The target was the citrate lyase acyl carrier protein from Bacillota.

Target sequence: MEIVQNAVAGTLESNDVFVSVEPGQGKLDIVVQSIVFEQFGKDIFNAAQEVCVQLRVENASLRLEDRGALDCTIKARVETALKRAGEVNNA

Starting nanobody, numbered sequentially along the chain: QLQLVESGGGLVQAGGSMRLSCAASGFTSDDEMGWHRQAPGKQRELVAKISGSRTYYDDSVKGRFTISRDNTKNTVYLQMNSLKVEDTAVYYCAAINDRGSHYSIYWGQGTQVTVSS

In silico complex, binder last:
Amino acid sequence: MEIVQNAVAGTLESNDVFVSVEPGQGKLDIVVQSIVFEQFGKDIFNAAQEVCVQLRVENASLRLEDRGALDCTIKARVETALKRAGEVNNA
Amino acid sequence: QLQLVESGGGLVQAGGSMRLSCAASGFTSDDEMGWHRQAPGKQRELVAKISGSRTYYDDSVKGRFTISRDNTKNTVYLQMNSLKVEDTAVYYCAAINDRGSHYSIYWGQGTQVTVSS
């Protein structure tokens, strides 16, 4: 999947994650901000990377602003944001 | 410049062994490195990864595959034993450059492994 536009998914509410996606600069970059980053930052990254691998996204810039989301919520928000960012002619 | 170059793939008979190599220019021993594979018509899947002294293996390869890292050569290896036809895939080296809250993911171009019965 090629990332061709900016997109977002999720919210900054408790137990959610706000995911921002924009076109990359030749590689996959993922920035994780979390209220529990020290304990769970790598796990949040792993969830996002897993979706990127599944969707074959190798060139994108992602930002995750986590407020304690479950792993399944993180994956769902990342998938939605990536699919929105990969759409052509989105108004 | 960060680069990953795979080598060592090819044709092997079932039950055989093969070692894949990944030259990892510009990465450090703190960077997580691993192998993924993609069989025809399937999604790319994680096979094994190594970070420091910790390793992880997919259940389908446990006991048969071994990931290792030679920090003096900046090279990651995947030793594959007791190979099965279902192990046939393009194998990709991957590395994660971890700068705290910033992660950059790099991929090699892949090497074909074909296991014949």

Every structure described here, and every gain or loss in binding, was computed rather than measured.

Introducing I105V into the binder's CDR3 loop raised its predicted affinity for the target. Ile105 had made a backbone hydrogen bond with the target's Leu28 while resting against Leu28, Ile30 and Phe45. Valine gave up the Ile30 contact and kept the rest. Both residues are β-branched and suit an extended backbone, so the shorter one may simply have fitted this hydrophobic patch more comfortably, though the contacts alone did not explain the gain. I105V was carried forward.

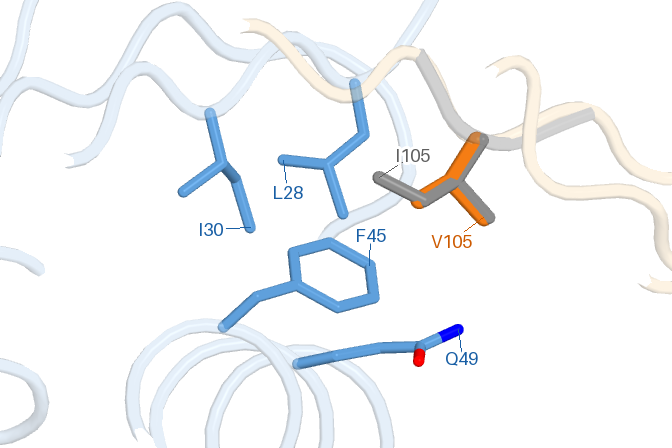
I105V, with the old side chain in gray, the new one in orange and the target's Leu28, Ile30, Phe45 and Gln49 in blue. Only one of the repeated predictions is pictured each time, with dashes for its possible hydrogen bonds; the text goes by what most predictions agree on, which may be fewer bonds.

At the same position, V105L produced much weaker predicted binding. Valine had sat against the target's Leu28 and Phe45, but with leucine the binder could not be placed reliably. Leucine branches one carbon farther from the backbone, and that shape probably suited the site less well. Val105 stayed.

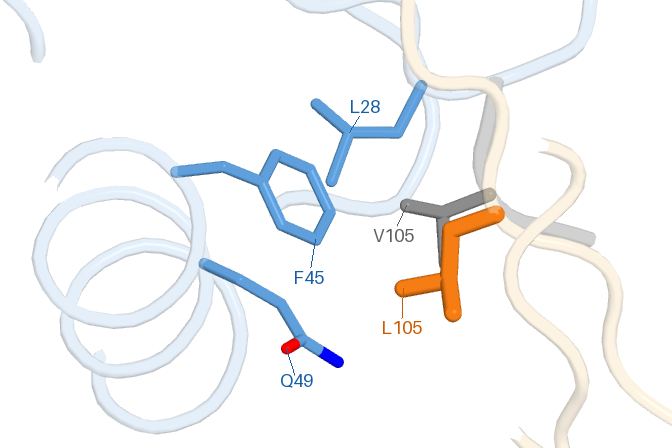
V105L beside the target's Leu28, Phe45 and Gln49.

Grafting I96S and H102V onto the best design so far greatly loosened its modelled grip. In CDR3, Ile96 had leaned on the target's Phe45, while His102 had hydrogen-bonded to the target's Asp29 and touched Val31. The variant gave no dependable complex. Serine offers little to an aromatic ring and a valine side chain cannot hydrogen-bond, so either substitution could have been responsible. Neither was kept.

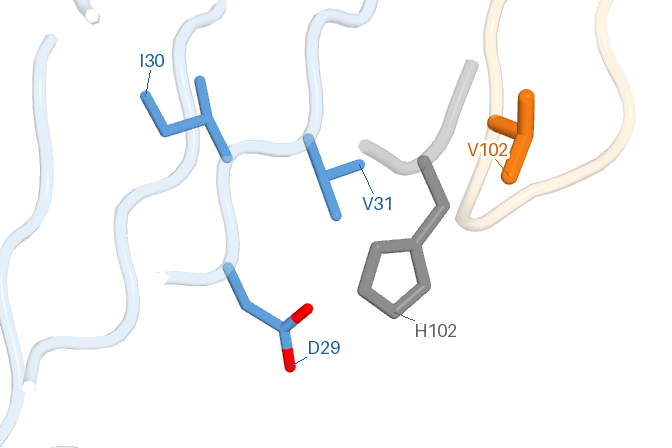
H102V with the target's Asp29, Ile30 and Val31.

Y103H, the next step, was predicted to be a large setback. The binder's Tyr103 had paired its backbone with the target's Ile30, and its ring had bridged Val32 on the strand and Lys42 and Phe45 on the helix. With histidine, the binding mode became uncertain. The smaller, more polar ring presumably could not fill that space, and tyrosine was retained.

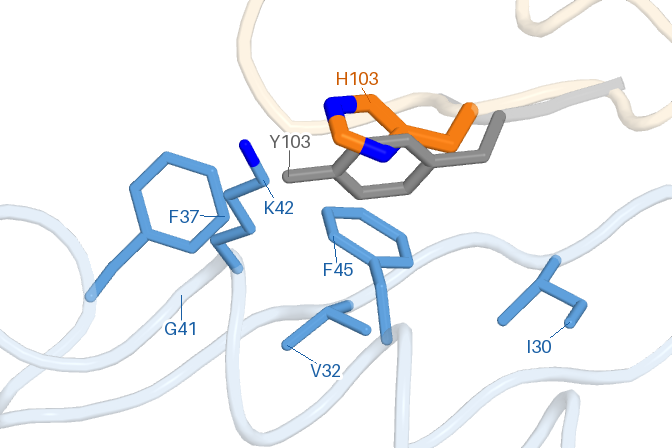
Y103H among the target's Ile30, Val32, Phe37, Gly41, Lys42 and Phe45.

Introducing H102F sharply lowered the expected affinity and left no trustworthy picture of the complex. Phenylalanine preserved a ring at this binder position but lacked the nitrogens that let histidine hydrogen-bond to the target's Asp29. A larger, nonpolar ring was plausibly a poor neighbor for that carboxylate, and the substitution was dropped.

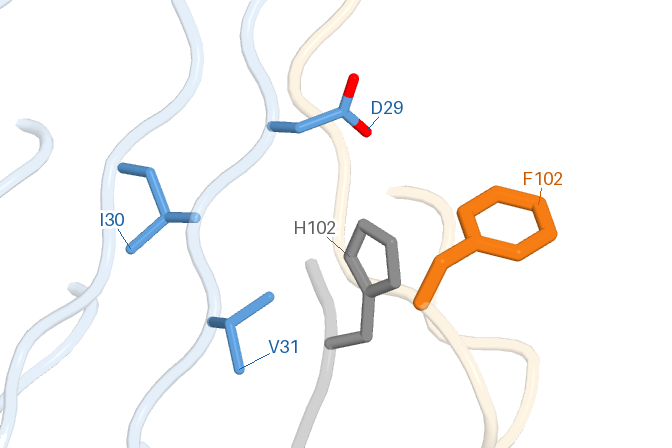
H102F laid onto the earlier design's pose, near the target's Asp29, Ile30 and Val31.

What I96V and S101G produced together was tighter predicted binding. The binder's Val96 still met the target's Phe45, as isoleucine had. Gly101 kept serine's backbone hydrogen bond to the target's Val32 but no longer touched Phe37, and the framework's Gln43 gained a contact with the target's Gln54. Trimming the loop's side chains may have let the nanobody settle a little differently, although the credit could not be assigned to either substitution. Both were carried forward alongside I105V.

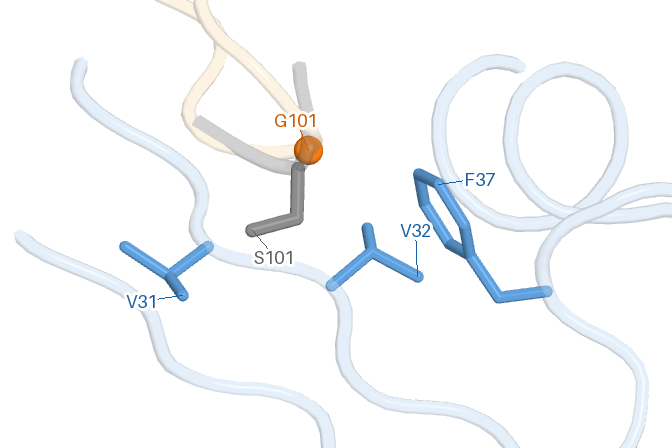
S101G next to the target's Val31, Val32 and Phe37.

Adding H102Y to this design loosened its computed grip considerably. Tyrosine lay against the target's Asp29 and Val31, but despite its hydroxyl it did not reproduce histidine's hydrogen bond to Asp29. This suggested that the position needed a polar group at the proper reach more than it needed aromatic surface. The binder kept His102.

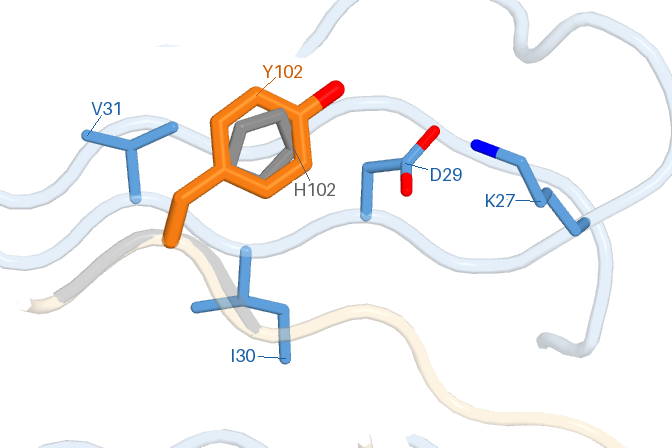
H102Y alongside the target's Lys27, Asp29, Ile30 and Val31.

N97K was, by prediction, an improvement. Neither asparagine nor lysine made a lasting contact with the target from this CDR3 position, although the framework's His36 now touched the target's Val53. The benefit may have been indirect, through loop conformation or overall charge, but the contacts did not establish a cause. N97K joined I96V, S101G and I105V in the best design so far.

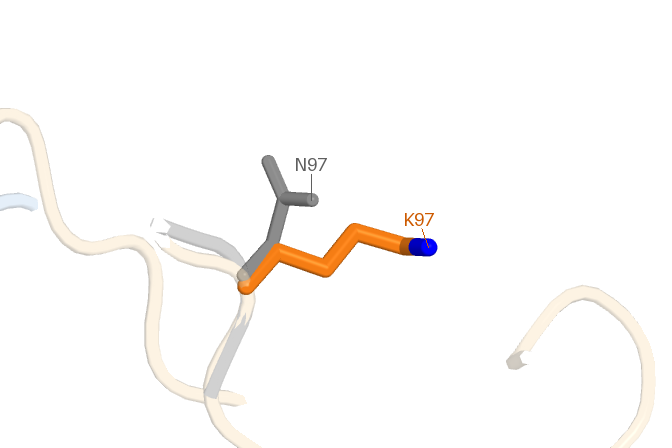
N97K in the binder, with no target residue close enough to be drawn.

Introducing V96Y together with Y103H greatly lowered the predicted affinity. The binder's Val96 and Tyr103 had both touched the target's Phe45, and with both replaced no convincing arrangement emerged. Y103H had already been costly alone and might have accounted for the loss, so the effect of a bulky tyrosine at position 96 remained unknown. The pair was discarded.

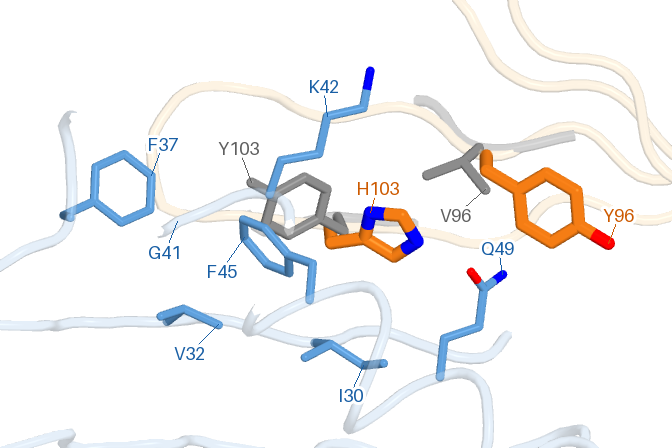
V96Y and Y103H with the target's Ile30, Val32, Phe37, Lys42, Phe45 and Gln49.

The combination of G101N and S104G produced far weaker modelled binding. Gly101 had been bonded through its backbone to the target's Val32, while Ser104 had touched the target's Lys27 and hydrogen-bonded to Asp29. The variant's position on the target was unresolved. Losing the serine hydroxyl, making the strand more flexible or adding bulk at position 101 could each have contributed, and neither substitution was adopted.

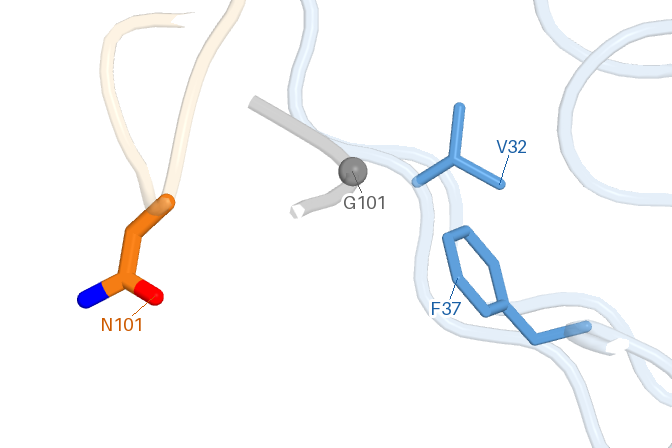
G101N laid onto the earlier design's pose, beside the target's Val32 and Phe37.

Grafting Y103I and V105I onto the best design so far severely loosened its predicted grip, leaving no reliable contacts to inspect. V105I restored the less favored starting residue next to the target's Leu28, and Y103I removed the ring that had spanned the target's Val32, Lys42 and Phe45. Hydrophobicity alone may have been insufficient at position 103, but this step did not separate the two effects. Tyr103 and Val105 remained in the binder.

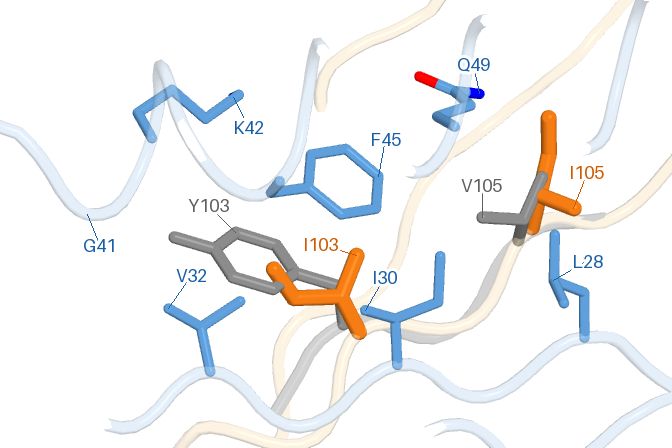
Y103I and V105I laid onto the earlier design's pose, among the target's Leu28, Ile30, Val32, Lys42 and Phe45.

H102I was computed to be a setback. Isoleucine maintained histidine's contact with the target's Val31 but lost the hydrogen bond to Asp29. The penalty was milder than those seen with phenylalanine and tyrosine, consistent with one cost for losing the polar interaction and another for adding a large ring. Histidine was again retained.

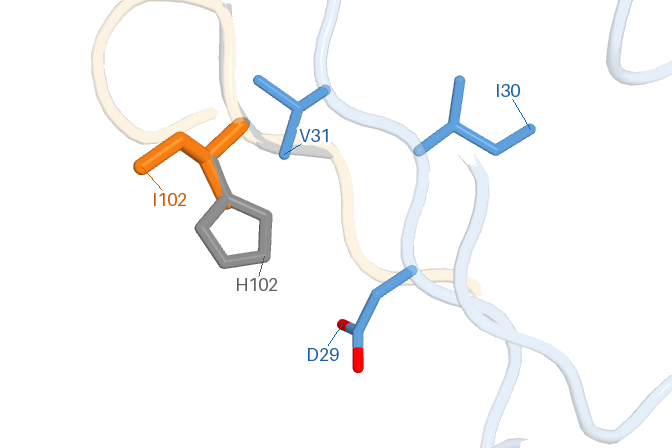
H102I against the target's Asp29, Ile30 and Val31.

Introducing V105L again, now into a binder carrying Val96, Lys97 and Gly101, lowered the expected affinity by a wide margin. This time the contacts could be read. Leucine preserved valine's backbone bond to the target's Leu28 and its contacts with Leu28 and Phe45, and it also reached Gln49. However, the binder's Tyr103 lost touch with the target's Lys42. The longer side chain may have nudged the loop away from the helix, so the added contact was no sign of a better fit. Valine stayed.

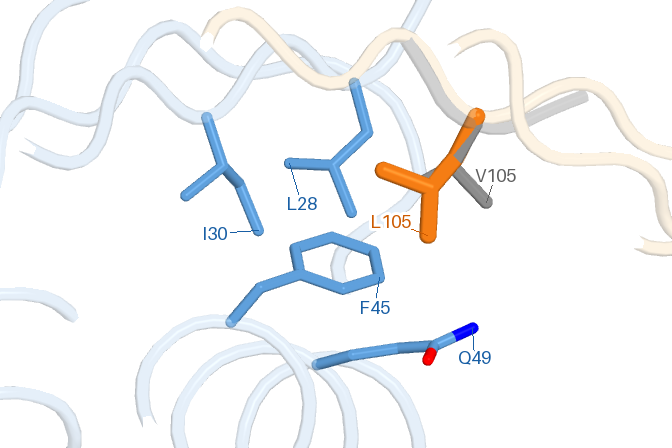
V105L with the target's Leu28, Ile30, Phe45 and Gln49.

What K49Y produced in CDR2 was much weaker predicted binding. Lys49 had hydrogen-bonded to Asn46 on the target's helix, whereas tyrosine only grazed that residue. The contact between the binder's Gln43 and the target's Gln54 also disappeared. A flexible lysine could probably bring its amine to the asparagine in a way that a rigid ring could not imitate, and it was kept.

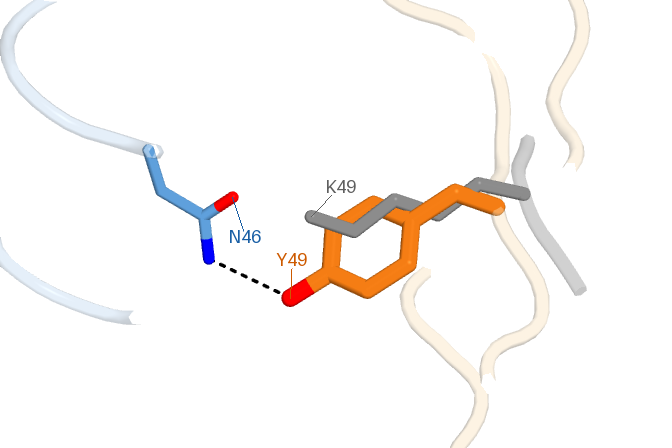
K49Y near the target's Asn46.

Placing Y106I in the best design so far greatly loosened its modelled grip. Both side chains touched the target's Lys27 from CDR3, but with isoleucine the framework's His36 and Gln43 parted from the target's Val53 and Gln54, respectively. Tyrosine's flat face may have given the lysine a better surface, or helped hold the framework against the helix. The substitution was not carried forward.

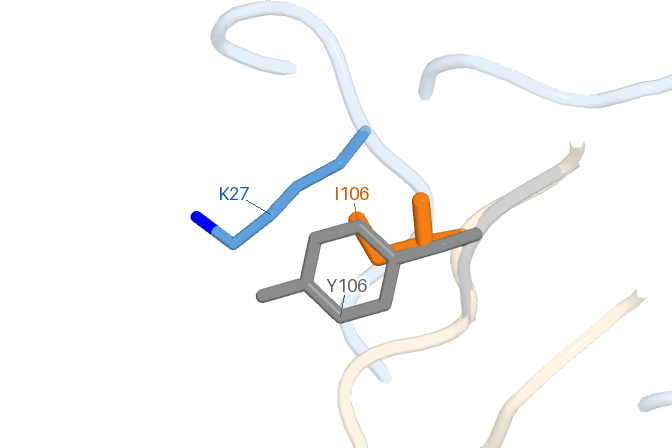
Y106I beside the target's Lys27.

G101P was predicted to be a setback. Proline kept glycine's backbone hydrogen bond with the target's Val32 and added a contact with Phe37. Elsewhere, the binder's Gln38 touched and hydrogen-bonded to the target's Arg56, and the binder's Asp98 formed a salt bridge with the target's Lys42. Against these gains, the binder's His102 lost its hydrogen bond to the target's Asp29. Proline's constrained backbone may have shifted the neighboring histidine, at a cost the new contacts did not repay. Glycine was retained.

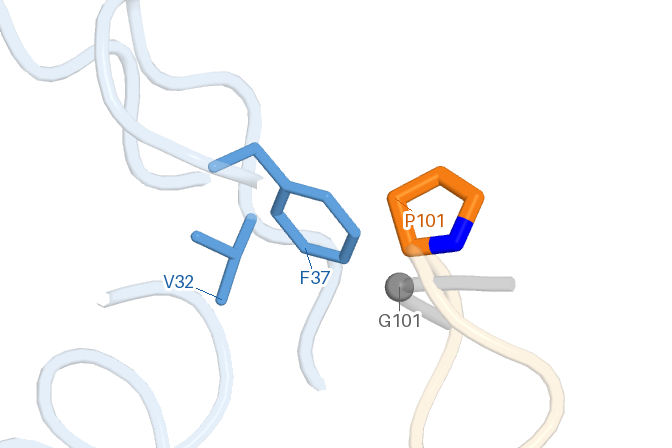
G101P with the target's Val32 and Phe37.

The best design overall carried I96V, N97K, S101G and I105V, and its predicted binding ranked far above that of the starting nanobody, with a confidently modelled interface.

Final sequence: QLQLVESGGGLVQAGGSMRLSCAASGFTSDDEMGWHRQAPGKQRELVAKISGSRTYYDDSVKGRFTISRDNTKNTVYLQMNSLKVEDTAVYYCAAVKDRGGHYSVYWGQGTQVTVSS

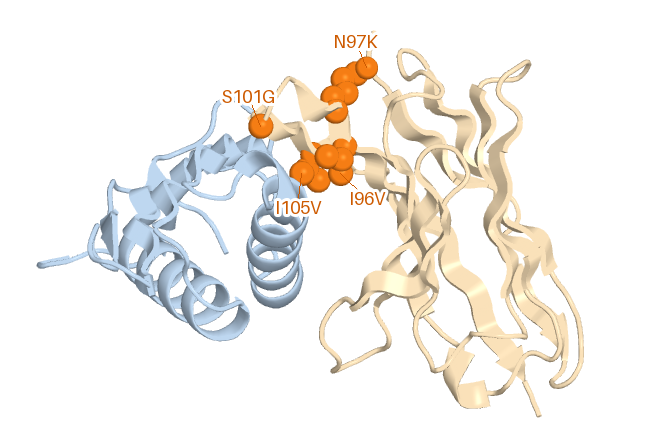
The whole final complex, with the target in pale blue, the binder in pale orange and the side chains that differ from the start as orange spheres.

Taken together, the predictions favored a CDR3 that ran along the target's strand, with binder positions 101, 103 and 105 making backbone hydrogen bonds to the target's Val32, Ile30 and Leu28. Around the target's Phe45, they preferred a large aromatic tyrosine at binder position 103 and a compact, β-branched valine at 105. Valine at 96 and glycine at 101 were favored as a pair, and lysine at 97 helped without a steady contact of its own.

For polar partners, the predictions favored the binder's His102 opposite the target's Asp29, which the binder's Ser104 also engaged, and the binder's Lys49 opposite the target's Asn46. Tyrosine was preferred at 106, beside the target's Lys27. The binder's Glu32 and Arg44 formed salt bridges with the target's Lys42 and Glu58, while the framework's His36, Gln43, Arg44 and Trp107 covered the target's Val53 and Gln54, although none of these supporting positions was varied.

The substitutions to avoid, on these predictions, were leucine at 105, histidine at 103, proline at 101, isoleucine at 106, tyrosine at 49, and bulky or nonpolar replacements at 102. Throughout, the models rewarded a snug fit with intact hydrogen bonds more than they rewarded extra contacts.